# Binding a DUF2188 domain-containing protein

The target is a DUF2188 domain-containing protein from Bacteroidota.

Target sequence: MPWYNGDYPPSYKNQPKYLRDKATEIANEVLKTTGNEGEAIATGLKQARKHFEHHPEEIPKNEK

Starting minibinder sequence: HNGSSRSNVLYSEFKDKNGRQKALFILVIEKNGIRTLTVVMIDLKTKKEIARFTYIPSSAEELKREVRKQRAQETDPYIREQLTDTLDFIDENQ

Co-folded model of the target and the binder:
Amino acid sequence: MPWYNGDYPPSYKNQPKYLRDKATEIANEVLKTTGNEGEAIATGLKQARKHFEHHPEEIPKNEK
Amino acid sequence: HNGSSRSNVLYSEFKDKNGRQKALFILVIEKNGIRTLTVVMIDLKTKKEIARFTYIPSSAEELKREVRKQRAQETDPYIREQLTDTLDFIDENQ
Repeated sequence: MPWYNGDYPPSYKNQPKYLRDKATEIANEVLKTTGNEGEAIATGLKQARKHFEHHPEEIPKNEK
Repeated sequence: HNGSSRSNVLYSEFKDKNGRQKALFILVIEKNGIRTLTVVMIDLKTKKEIARFTYIPSSAEELKREVRKQRAQETDPYIREQLTDTLDFIDENQ
């Protein structure tokens, strides 16, 4: 089931908000395409981390 | 066999020639012995999908040919690297 309106996979609960939000956005698209919730959750977090590794300027100053 | 699906998902954000912020998803999915390449483009301001296409090739070689074609047309080094990783994923799962 996709995660909208501030919802997110439970396994993301301890991630910083900026990372959780990006990971959830990616996970929703992966879930839409693959139909595999577990894969979508894992991939979403992996790709969100990779995104911020390449774009550290997008990390909020209070969460560096 | 094990029944698990495997995928390589590449995500990047870019600004097009008109300054519009977009996201690109490249998904190589192997499910039940079938490999597909799906490309999705999202407008980041509206969050709406603006393009989607899927190749369902008859072989890993055909899939790799399509990925190489995309890489040859790409100028962003980060996206080119993601496409190279996609080729490696396909090879590892032949």

All structures and binding outcomes described here come from prediction, and none has been measured.

## The first and second strands

In the first mutant, L10F lowers predicted binding. The binder's Leu10, on its first strand, only grazes target Gln47. The mutant cannot be placed reliably on the target, so the contacts do not explain the cost of the larger ring. The starting design remains the parent sequence, the best so far and the basis for the next mutant.

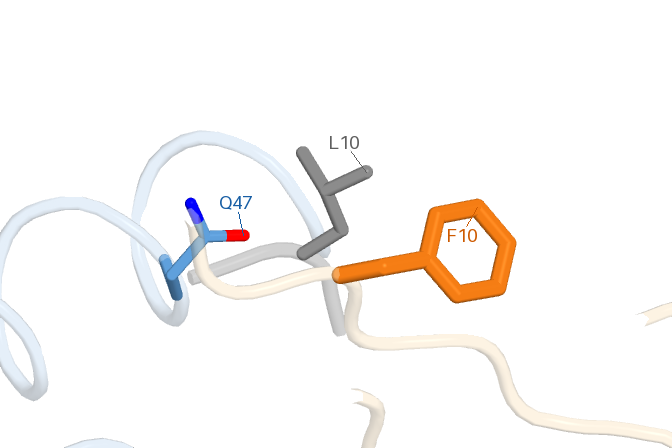
L10F beside target Gln47, with the old side chain in gray, the new one in orange and the target in blue. The close-ups each come from a single predicted structure, whose polar contacts are dashed; only those that persist from model to model count as bonds in the text.

Once E13H and V40Y are introduced together, the modelled interaction weakens. Binder Glu13 forms a salt bridge with target Lys22 and rests against His51, though it lies near the like charge of Glu58. Binder Val40, on the third strand, hardly reaches target Glu29. The mutant's position is uncertain, and either the missing charge or the added bulk could be responsible.

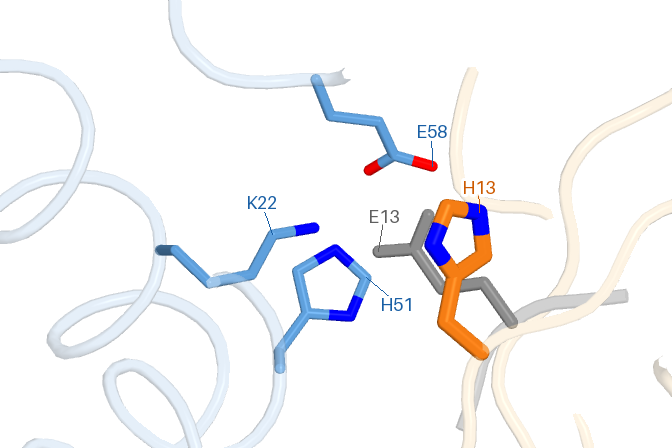
E13H with target Lys22, His51 and Glu58.

The computed result for Y11I is weaker binding. Binder Tyr11 lies against target Ile26 and Gln47 and makes a backbone hydrogen bond to the latter. No dependable complex emerges for the mutant. Since isoleucine keeps the same backbone groups, the loss of the broad aromatic surface is a plausible cause.

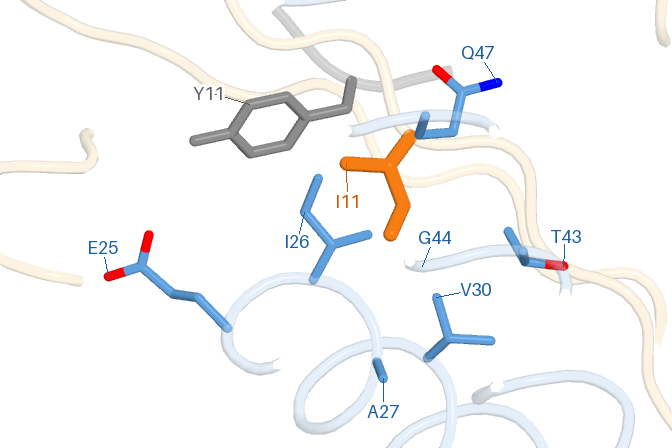
Y11I, laid onto the earlier design's pose, with target Glu25, Ile26, Ala27, Val30, Thr43, Gly44 and Gln47.

Against this target, E13D is predicted to be unfavorable. Aspartate keeps the charge of binder Glu13 but is one methylene shorter, and the mutant's placement is unresolved. Charge alone therefore seems insufficient: the side chain may need glutamate's length to reach target Lys22 while lying against His51.

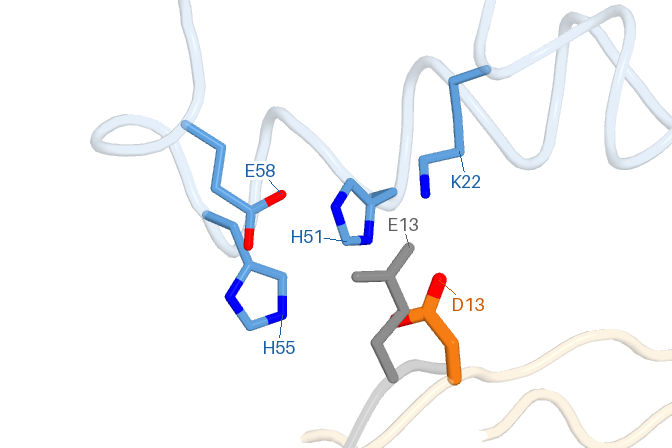
E13D with target Lys22, His51, His55 and Glu58.

Modeling suggests that with K31I the binder loses affinity. Lys31, on its second strand, donates a hydrogen bond to the backbone of target Thr34. An isoleucine side chain has no donor, which may account for the loss, although there is no trustworthy model of the new contacts. The parent sequence is still the starting design.

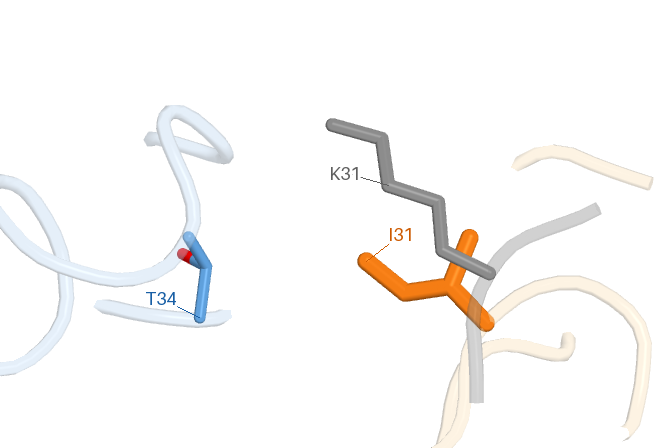
K31I with target Thr34.

## The sheet along the target helix

If the binder takes on L27F, its engagement with the target is expected to be greatly enhanced. Leu27, on the second strand, contacts only target Thr33, whereas Phe27 spreads across Glu29, Val30, Thr33 and Thr34. The methyl and methylene groups of these helical residues offer a surface that plausibly suits a flat, nonpolar ring. This mutant becomes the parent sequence.

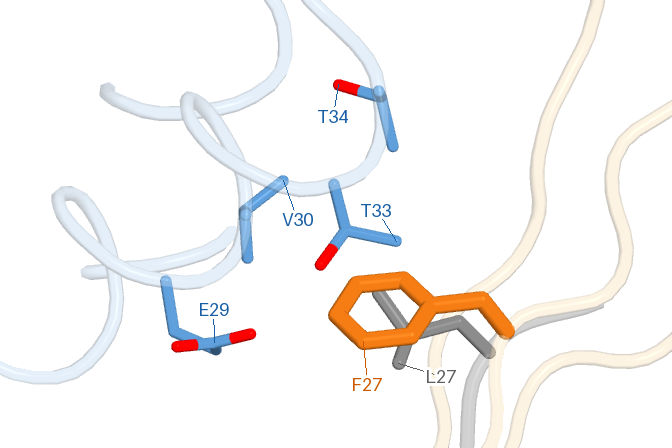
L27F with target Glu29, Val30, Thr33 and Thr34.

Here L44K keeps predicted binding about steady. Leu44, in a binder loop, has no lasting contact with the target. Lys44 forms a salt bridge with target Glu25 but also approaches the positive Lys22, so attraction and repulsion may cancel. Binder Ile42 also settles against target Glu29. The substitution is not kept.

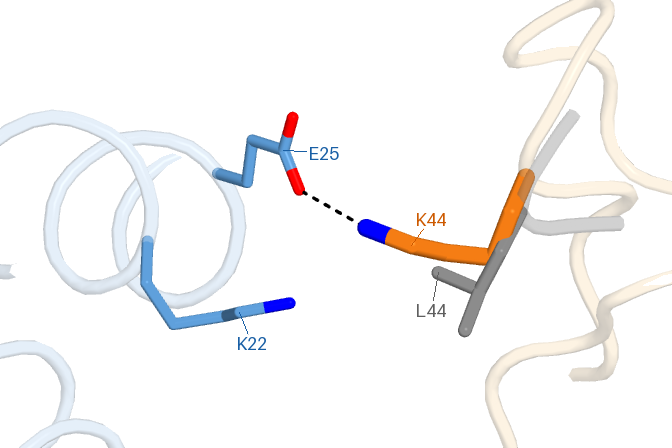
L44K with target Lys22 and Glu25.

Once R52V is introduced, the computed interaction weakens sharply. Arg52, on the binder's fourth strand, makes a salt bridge with target Glu29 and a hydrogen bond to Thr33, despite the nearby positive charge of Lys32. Short, nonpolar valine holds no stable contact. New contacts elsewhere, from binder Glu49 to target Glu29 and from binder Tyr78 to target His54, apparently fail to compensate.

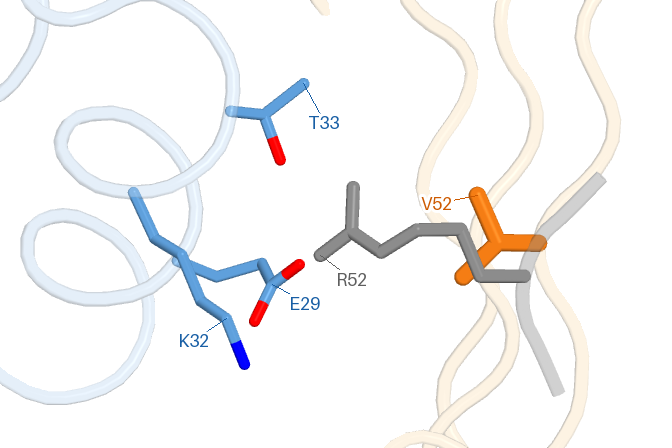
R52V with target Glu29, Lys32 and Thr33.

The computed result for F27I is essentially unaltered binding. Binder Ile27 touches only target Thr33, as the original leucine did, yet it fares about as well as phenylalanine. The ring's wider footprint thus cannot by itself explain the earlier gain, and the contacts leave the difference between leucine and isoleucine unexplained. Isoleucine's preference for β-strands might contribute. The parent sequence keeps Phe27.

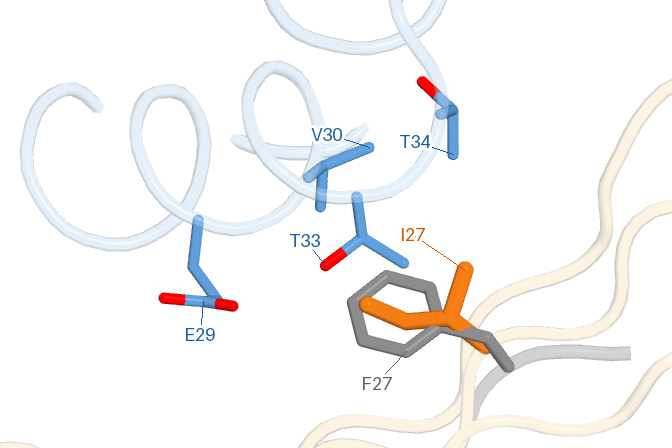
F27I with target Glu29, Val30, Thr33 and Thr34.

## The second helix and the charges around target Glu29

For binding to the target, Y78E is predicted to be unfavorable. Tyr78, on the binder's second helix, leans against target His54, while glutamate finds no steady partner. Binder Val9 also loses its contact with target Val30. The cost may therefore combine lost aromatic packing with a change at the first strand.

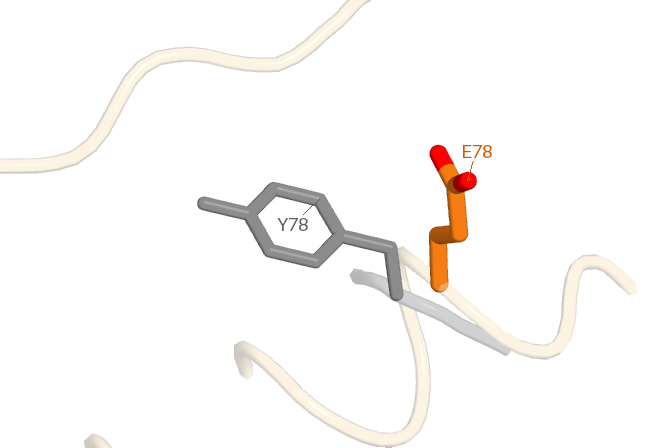
Y78E, with the old binder laid onto the new pose and no target residue near enough to draw.

Modeling suggests that with R52P the binder loses a great deal of affinity. Proline cannot reproduce the arginine's bonds to target Glu29 and Thr33, and it lacks the backbone NH used in strand pairing. No reliable binding arrangement is found. The fourth strand may be distorted, although the valine mutant suggests that removing arginine is already costly.

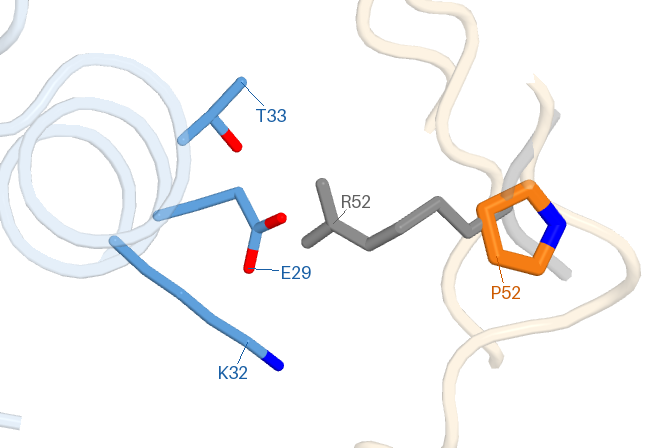
R52P with target Glu29, Lys32 and Thr33.

If the binder takes on I42R and Y78E together, its engagement is expected to be enhanced. On the third strand, Ile42 only brushes target Glu29, whereas Arg42 forms a salt bridge with it, at the price of nearing Lys32. Binder Val40 now packs against the same glutamate. At binder position 78, packing against target His54 gives way to a glancing contact with His55.

Because Y78E alone is unfavorable in the same parent sequence, the gain most likely comes from I42R, although the two substitutions may depend on each other. Both are carried forward.

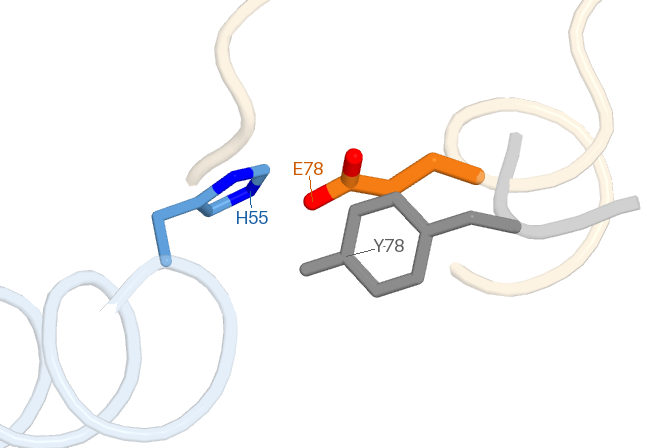
Y78E with target His55, the old binder laid onto the new pose.

Here the pair S7L and R52K lowers predicted binding. Binder Ser7 hydrogen-bonds to target Glu39, and leucine replaces that bond with packing against Thr34 and Glu39. Binder Lys52 keeps a positive charge but loses the bridge to target Glu29 and only skims Thr33. Binder Phe27 also parts from target Thr34, and binder Val40 from target Glu29. The result fits a need for arginine's long reach and multiple donors, but the effects of the two substitutions cannot be separated. Neither is kept.

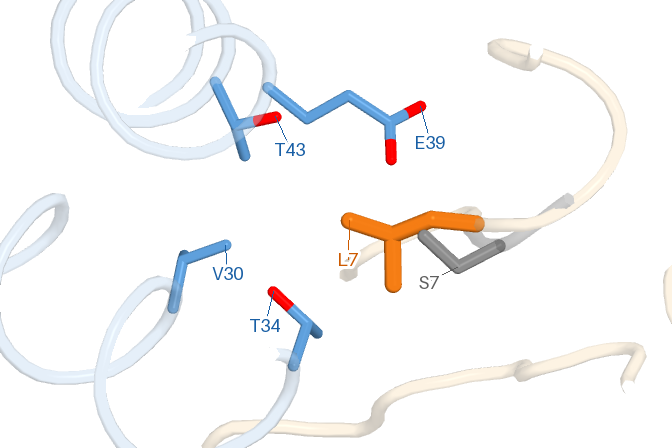
S7L with target Val30, Thr34, Glu39 and Thr43.

## Loops and the rim of the interface

Once I56T is introduced, the modelled interaction strengthens. Position 56 lies in a binder loop, where neither isoleucine nor threonine makes a persistent contact with the target, so the contacts offer no explanation. A smaller, more polar residue might favor a suitable loop conformation. Thr56 joins the parent sequence.

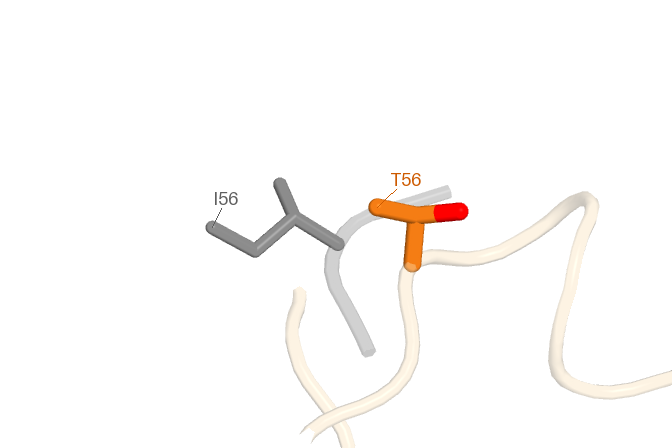
I56T, with no target residue near enough to draw.

The computed result for L10F in this parent sequence is weaker binding. Binder Leu10 now lightly touches target Lys50, and Phe10 makes no sustained contact. The ring adds bulk without finding a partner, and its cost in both backgrounds may arise within the binder itself.

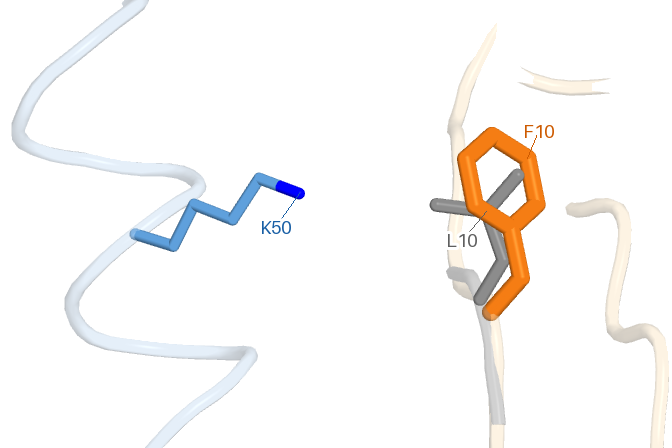
L10F with target Lys50.

In the same background, L44K is predicted to be unfavorable. Binder Leu44 again has no steady partner. Lys44 still approaches target Lys22, but this time forms no bridge to Glu25, and binder Lys47 loses its own bridge to that glutamate. Uncompensated repulsion may explain why a previously neutral substitution now carries a cost. Leu44 stays.

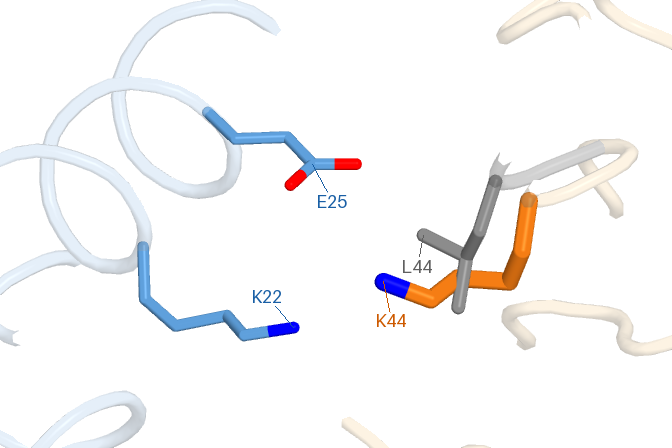
L44K with target Lys22 and Glu25.

## The interface as a whole

The best design carries L27F, I42R, I56T and Y78E. It is predicted to bind far better than the starting design, and its interface is modelled with confidence.

Final sequence: HNGSSRSNVLYSEFKDKNGRQKALFIFVIEKNGIRTLTVVMRDLKTKKEIARFTYTPSSAEELKREVRKQRAQETDPEIREQLTDTLDFIDENQ

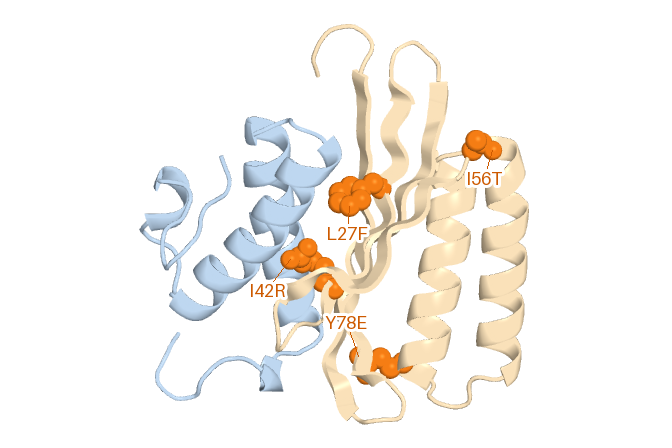
The final complex, with the target in pale blue, the binder in pale orange and the side chains that differ from the start as orange spheres.

The predictions favor a binder sheet that lays nonpolar side chains along the target helix from Ile26 to Thr34. Binder Tyr11 and Phe25 cover target Ile26, and binder position 27 does better with phenylalanine or isoleucine than with leucine. Around this patch, the models favor long charged side chains: Arg52 for target Glu29 and Thr33, probably Arg42 for the same glutamate, and Glu13 for target Lys22. The best design also retains the bonds from binder Lys47 to target Glu25 and from binder Ser7 to target Glu39. Away from direct contact, threonine is preferred to isoleucine at binder position 56.

The predictions argue most strongly against replacing binder Arg52 with valine or proline. They also disfavor shortening Glu13, putting isoleucine in place of Tyr11 or Lys31, and placing phenylalanine at position 10. Glu78, which hydrogen-bonds to target His55 in the final model, appears in an improved binder only alongside Arg42. An added positive charge seems to help only where an acidic partner outweighs the target's neighboring lysines, a balance that the models appear to grant at binder position 42 but not at 44.